The binder, an antibody Fv, covered a patch of loops and adjoining strands on an HMA domain-containing protein from Lactobacillaceae. This surface offered hydrophobic side chains, exposed backbone and a lysine on a neighbouring helix. All structures and changes in binding described here came from computation, not experiment.

Target: MLYVNTALMQDKIIDLLTNFDDANLTFKYVDKQGIKLRFETNATDLEAAAKKVKAAIKAQSWGSVLYFQVGVE

Starting Fv: VH: QVQLVQSGSELKKPGASVKVSCKASGYTFTGSLMNWVRQAPGQGLEWMGWISTYTGVTTYAQGFTGRFVFSLDTSVSTAYLQISSLKAEDTAVYYCARLPLILDSSSNNYNGMSVWGQGTTVTVSS VL: DIQMTQSPSTLSASVGDRVTITCRASQSVEDSLAWYQQKPGKAPKLLIYKASTLQSGVPSRFSGSGSGTEFTLTISSLQPDDFATYYCQQLYNFVFTFGQGTKLEIK

Numbering runs sequentially along each chain rather than following an antibody scheme. Each candidate was made from, and compared with, the parent sequence, meaning the best design up to that point.

## Candidate 1

VH Tyr110→Ser/VL Phe94→Asp replaced two aromatics. In CDR-H3, Tyr110 had packed against target Leu66 and Tyr67 and hydrogen-bonded to the Leu66 backbone; in CDR-L3, Phe94 had touched target Asn5, Ile35, Tyr67, Phe68 and Gln69. The candidate ranked far lower. No reliable complex emerged, perhaps because a charge suited Phe94's largely hydrophobic surroundings poorly.

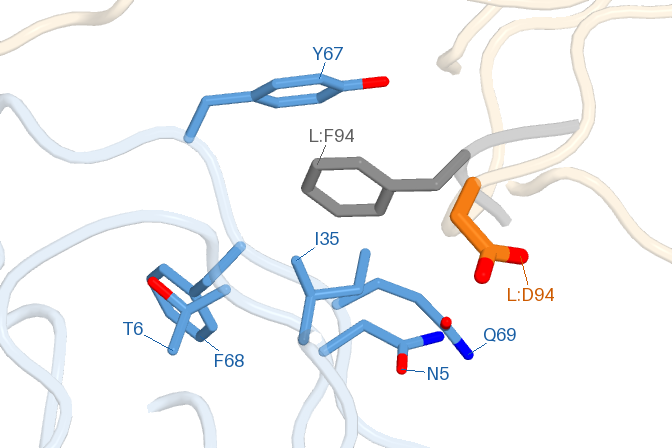
VL Phe94→Asp overlaid on the parent pose near target Ile35, Tyr67 and Phe68, with the old side chain gray, the new orange and the target blue. Each close-up shows one of several predicted models, with close polar atoms joined by dashes; the discussion ignores those that don't recur across predictions.

## Candidate 2

In VH Leu99→Ile/Leu103→Phe/Tyr110→Asp/VL Tyr92→Phe, Leu99 had touched target Tyr67, Leu103 Val65, Tyr110 Leu66 and Tyr67, and Tyr92 Gln69. The candidate ranked about level, and the parent sequence stayed. All three new VH residues packed against Tyr67, while Phe92 only grazed Gln69. Phe103 kept Leu103's backbone hydrogen bond to Val65. Tyr110 thus appeared replaceable.

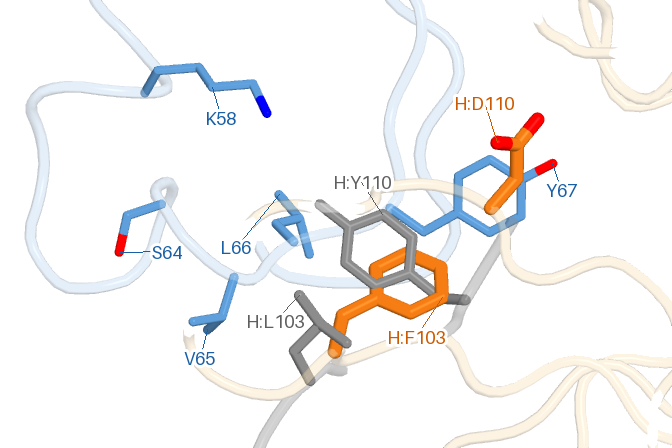
VH Tyr110→Asp/Leu103→Phe beside target Val65, Leu66 and Tyr67.

## Candidate 3

VH Leu99→Ile/Asn111→Val/VL Phe94→Met/Phe96→Leu altered three residues touching target Tyr67, plus Asn111, which lacked a stable contact. Binding was predicted to diminish sharply. The model gave no trustworthy placement; flexible methionine may have been a poor substitute for Phe94's flat ring.

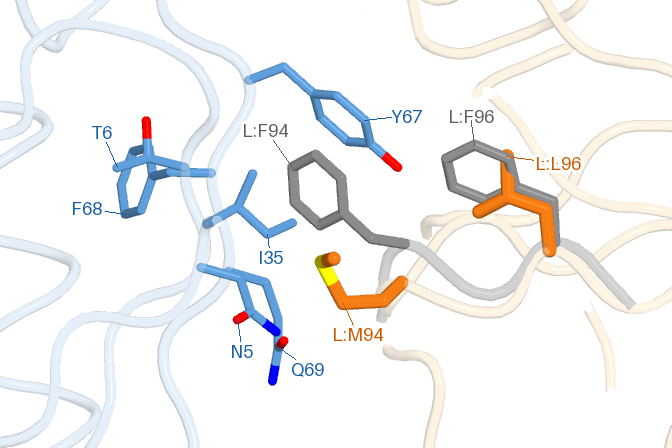
VL Phe94→Met/Phe96→Leu overlaid on the parent pose near target Ile35, Tyr67 and Phe68.

## Candidate 4

VH Gly31→Asn added a side chain at a CDR-H1 position with no lasting target contact. It scored above the parent sequence and replaced it. Asn31 made no lasting contact either, and VH Ile102 lost its packing on target Leu66, so the contacts left the gain unexplained.

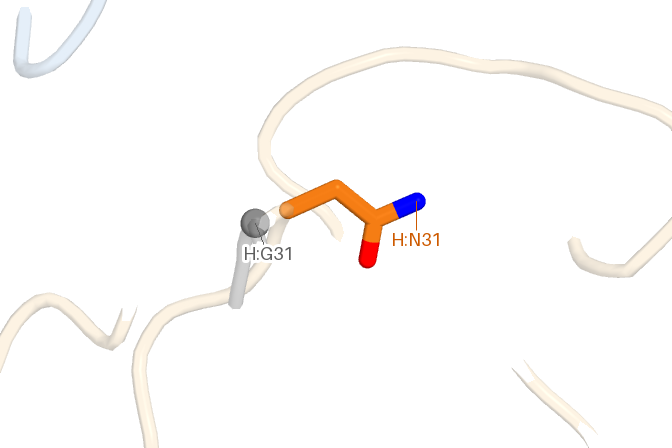
VH Gly31→Asn, with no target residue near enough to draw.

## Candidate 5

VH Leu99→Ile/Tyr110→Leu/VL Phe94→Leu/Phe96→Leu made aliphatic substitutions at four residues that had packed against target Tyr67. The result was far inferior by the score. Its docking was uncertain, suggesting that hydrophobicity alone could not replace the lost rings, though no mutation was isolated.

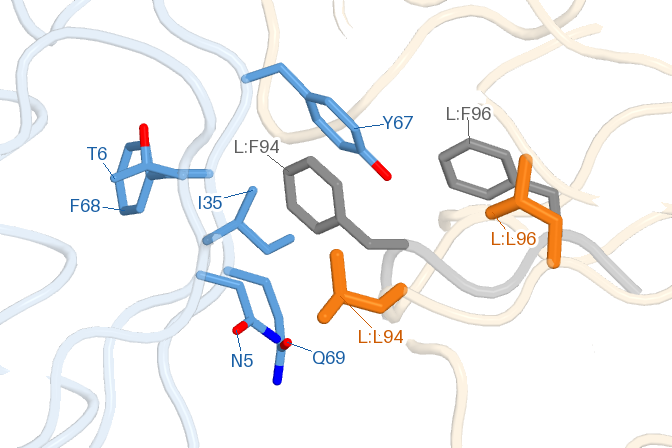
VL Phe94→Leu/Phe96→Leu overlaid on the parent pose near target Ile35, Tyr67 and Phe68.

## Candidate 6

VH Asn111→Leu/VL Phe96→Leu changed one residue without a steady contact and one that had rested against target Tyr67. The pair was predicted to boost binding and was carried forward. Both leucines brushed Tyr67, possibly giving its ring a better-fitting nonpolar border. Leu96 alone therefore seemed unlikely to explain candidates 3 and 5.

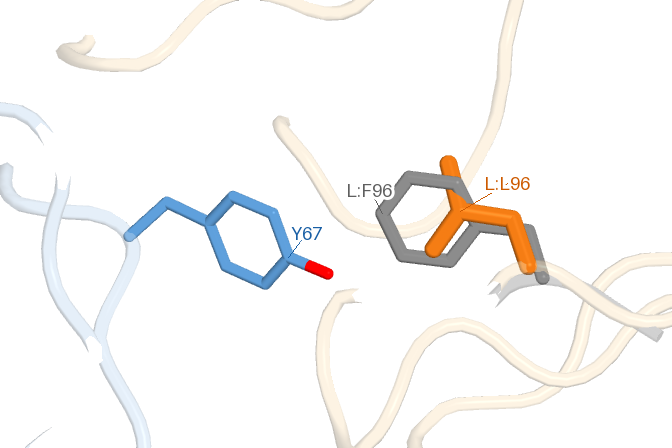
VL Phe96→Leu beside target Tyr67.

## Candidate 7

VL Glu30→Gln neutralized the CDR-L1 residue that had formed a salt bridge with target Lys54. This candidate was expected to be a weaker binder. Gln30 still hydrogen-bonded to the lysine, so the missing charge attraction was the likely cost.

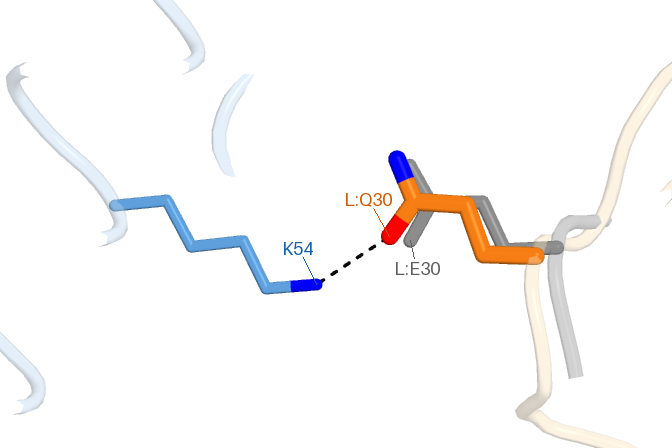
VL Glu30→Gln beside target Lys54.

## Candidate 8

VH Thr55→Asp/Val57→Glu/Tyr110→Glu/Ser114→Ala introduced three acidic residues. Thr55 had grazed target Ala7, Val57 had touched Gly34, and Ser114 had no regular partner. Tyr110, besides its Leu66 and Tyr67 contacts, by then hydrogen-bonded to target Lys58. The candidate ranked far higher and became the parent sequence.

Of the new residues, only Glu57 held a contact, with Gly34. Elsewhere in VH, Asn31 reached target Leu8, Leu111 settled against Tyr67, and Leu103 shifted its packing from Val65 to Tyr67. Removing the bulky tyrosine may have allowed this repacking, but no single mutation could be credited.

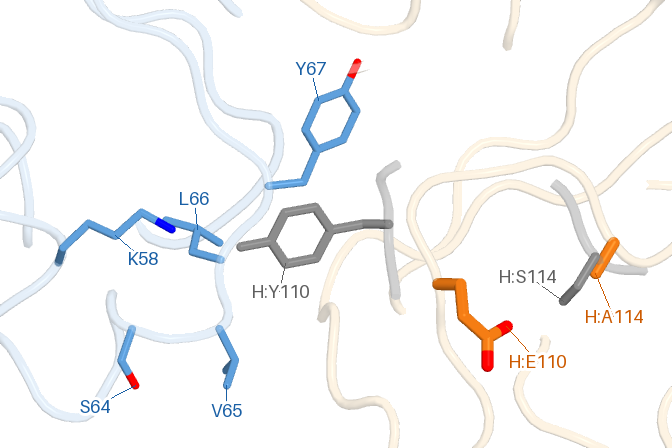
VH Tyr110→Glu/Ser114→Ala near target Lys58, Leu66 and Tyr67.

## Candidate 9

VL Leu91→Thr shortened a CDR-L3 residue whose backbone had hydrogen-bonded to target Tyr67. It scored far below the parent sequence. The bond survived, but VH Leu103 came off Tyr67, suggesting that Leu91's side chain supported the surrounding packing.

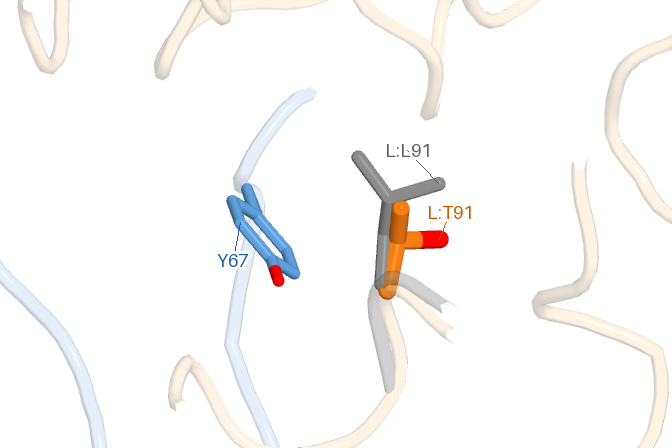
VL Leu91→Thr beside target Tyr67.

## Candidate 10

VH Leu103→Gln/Leu111→Ile changed two leucines lying against target Tyr67. The candidate was inferior by the score. Gln103 kept the backbone bond to Val65 but left Tyr67, and Ile111 hardly reached that ring. VH Ile102 regained target Leu66, while VH Asn31 lost Leu8 and VL Phe94 lost a backbone hydrogen bond to Tyr67. A looser enclosure of Tyr67 probably contributed.

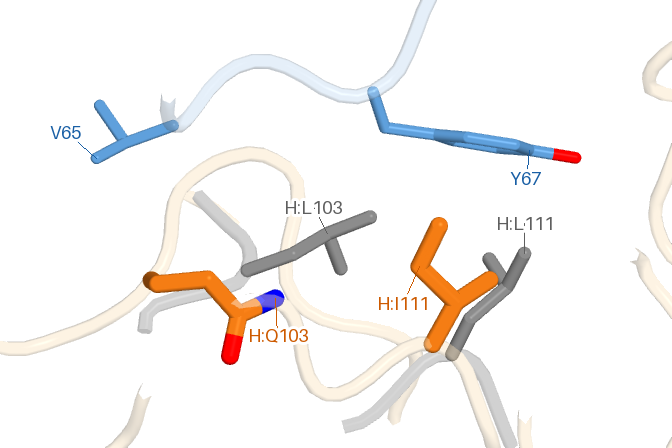
VH Leu103→Gln/Leu111→Ile beside target Val65 and Tyr67.

## Candidate 11

In VH Tyr54→Gln/VL Leu91→Lys/Tyr92→Trp/Phe94→Asn, Tyr54 had touched target Leu8, Leu91 Tyr67, and Tyr92 Gln69, while Phe94 had spanned Asn5, Thr6, Ile35, Tyr67 and Phe68. A much weaker binder was expected. No dependable pose was found, plausibly because polar groups replaced so much nonpolar surface.

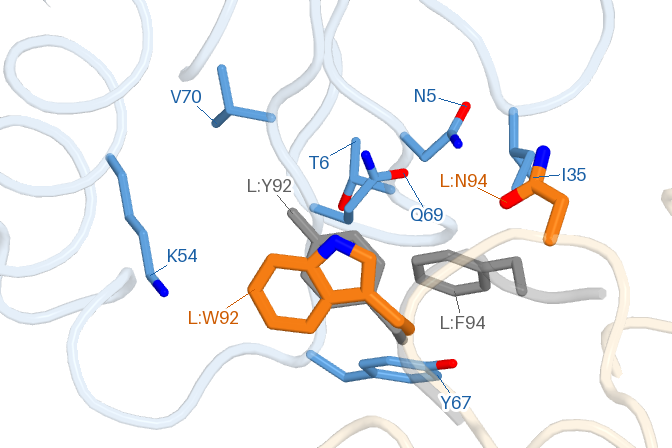
VL Phe94→Asn/Tyr92→Trp overlaid on the parent pose near target Ile35, Tyr67 and Gln69.

## Candidate 12

VH Trp50→Asn removed the CDR-H2 indole that had lain against target Ile35. The mutation was predicted to diminish binding. Asn50 made no stable contact and was probably too small and polar to cover the isoleucine, although VL Phe94 picked up target Gln69.

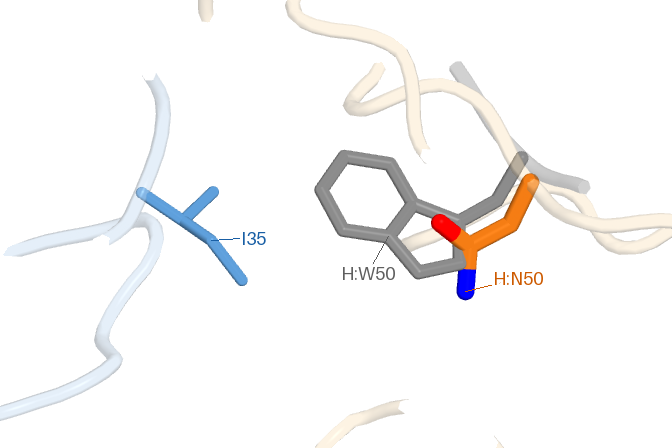
VH Trp50→Asn beside target Ile35.

## Candidate 13

VH Ile102→His changed a CDR-H3 residue packed against target Leu8 and Val65. It ranked lower. Histidine kept both contacts, but VH Asn31 lost Leu8; a polar ring presumably matched these aliphatic partners less well.

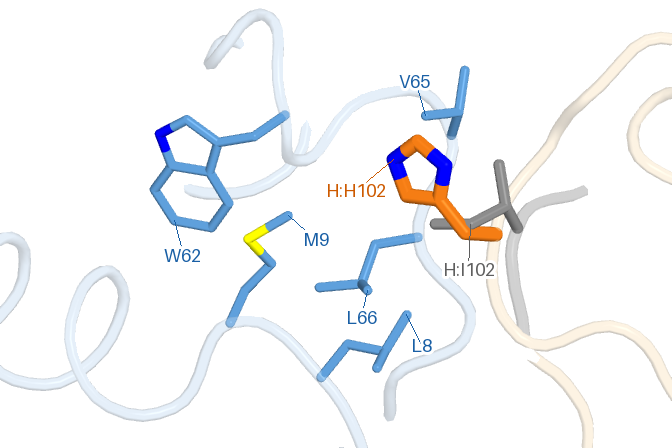
VH Ile102→His among target Leu8, Val65 and Leu66.

## Candidate 14

In VH Asn31→Pro/Leu101→Asp/VL Leu91→Tyr/Tyr92→Phe, Asn31 had touched target Leu8, Leu91 Tyr67, and Tyr92 Gln69. Leu101 had packed against target Ala7 and Leu8 and paired its backbone with Tyr67's. The candidate scored far below the parent sequence. It could not be placed reliably; a carboxylate facing Ala7 and Leu8 was one plausible cause among several.

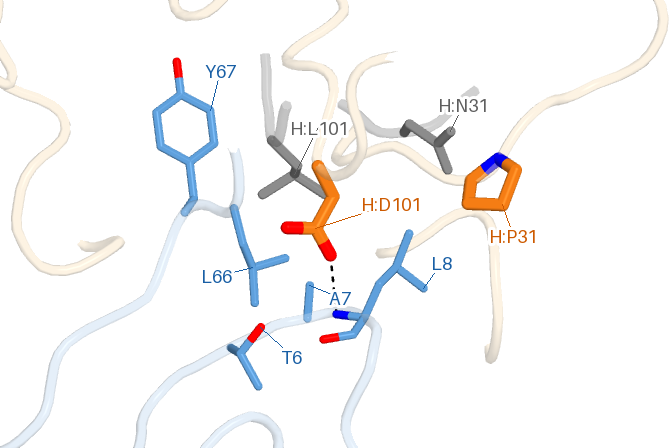
VH Leu101→Asp/Asn31→Pro near target Ala7, Leu8 and Tyr67.

## Candidate 15

VH Tyr54→Phe/VL Tyr92→His changed the tyrosines resting on target Leu8 and Gln69, respectively. Predicted binding diminished greatly. Phe54 stayed on Leu8, His92 only skimmed Gln69, and VH Asn31 lost Leu8. These modest shifts did not fully explain so large a drop.

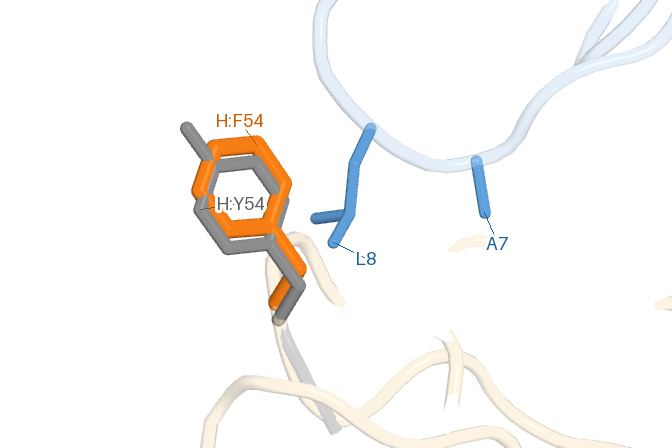
VH Tyr54→Phe beside target Ala7 and Leu8.

## Candidate 16

VH Leu111→Met/VL Tyr92→Phe altered residues packed against target Tyr67 and Gln69, respectively. The pair ranked far lower. Both contacts persisted, but VL Phe94 lost its backbone bond to Tyr67, hinting at a shifted fit. Phe92 had also appeared in the neutral candidate 2, so its share of the loss remained unclear.

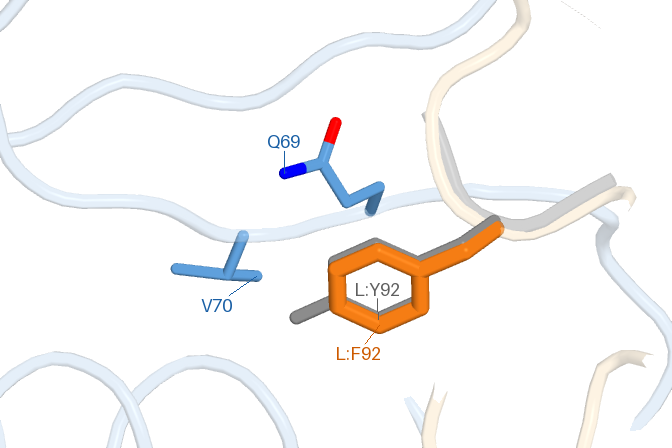
VL Tyr92→Phe beside target Gln69 and Val70.

## What the predictions favored

Candidate 8 was the best overall, ranking far above the start with a confidently modelled interface. It carried VH Gly31→Asn/Thr55→Asp/Val57→Glu/Tyr110→Glu/Asn111→Leu/Ser114→Ala/VL Phe96→Leu.

Final Fv: VH: QVQLVQSGSELKKPGASVKVSCKASGYTFTNSLMNWVRQAPGQGLEWMGWISTYDGETTYAQGFTGRFVFSLDTSVSTAYLQISSLKAEDTAVYYCARLPLILDSSSNNELGMAVWGQGTTVTVSS VL: DIQMTQSPSTLSASVGDRVTITCRASQSVEDSLAWYQQKPGKAPKLLIYKASTLQSGVPSRFSGSGSGTEFTLTISSLQPDDFATYYCQQLYNFVLTFGQGTKLEIK

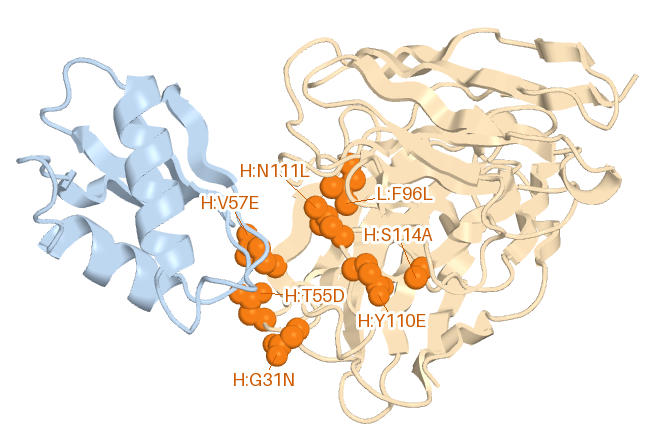
The final complex, with the target pale blue, the binder pale orange and side chains differing from the start as orange spheres.

The predictions favored enclosing target Tyr67 with leucines at VH 99, 103 and 111, supported by VL Leu91, while VH 101 and 103 paired with the target backbone at Tyr67 and Val65. Target Ala7, Leu8 and Val65 suited the aliphatic VH Leu101 and Ile102, Ile35 the large ring of VH Trp50, and Lys54 a negative charge at VL 30.

VL Phe94 appeared central: every candidate replacing it lost a reliable pose, though always alongside other mutations. Tyrosines at VH 54 and VL 92 remained the safer choices, whereas VH 110 and VL 96 needed no aromatic ring. Acidic residues were accommodated at VH 55, 57 and 110, but the predictions argued against smaller or more polar side chains in the hydrophobic core around target Leu8, Ile35 and Tyr67.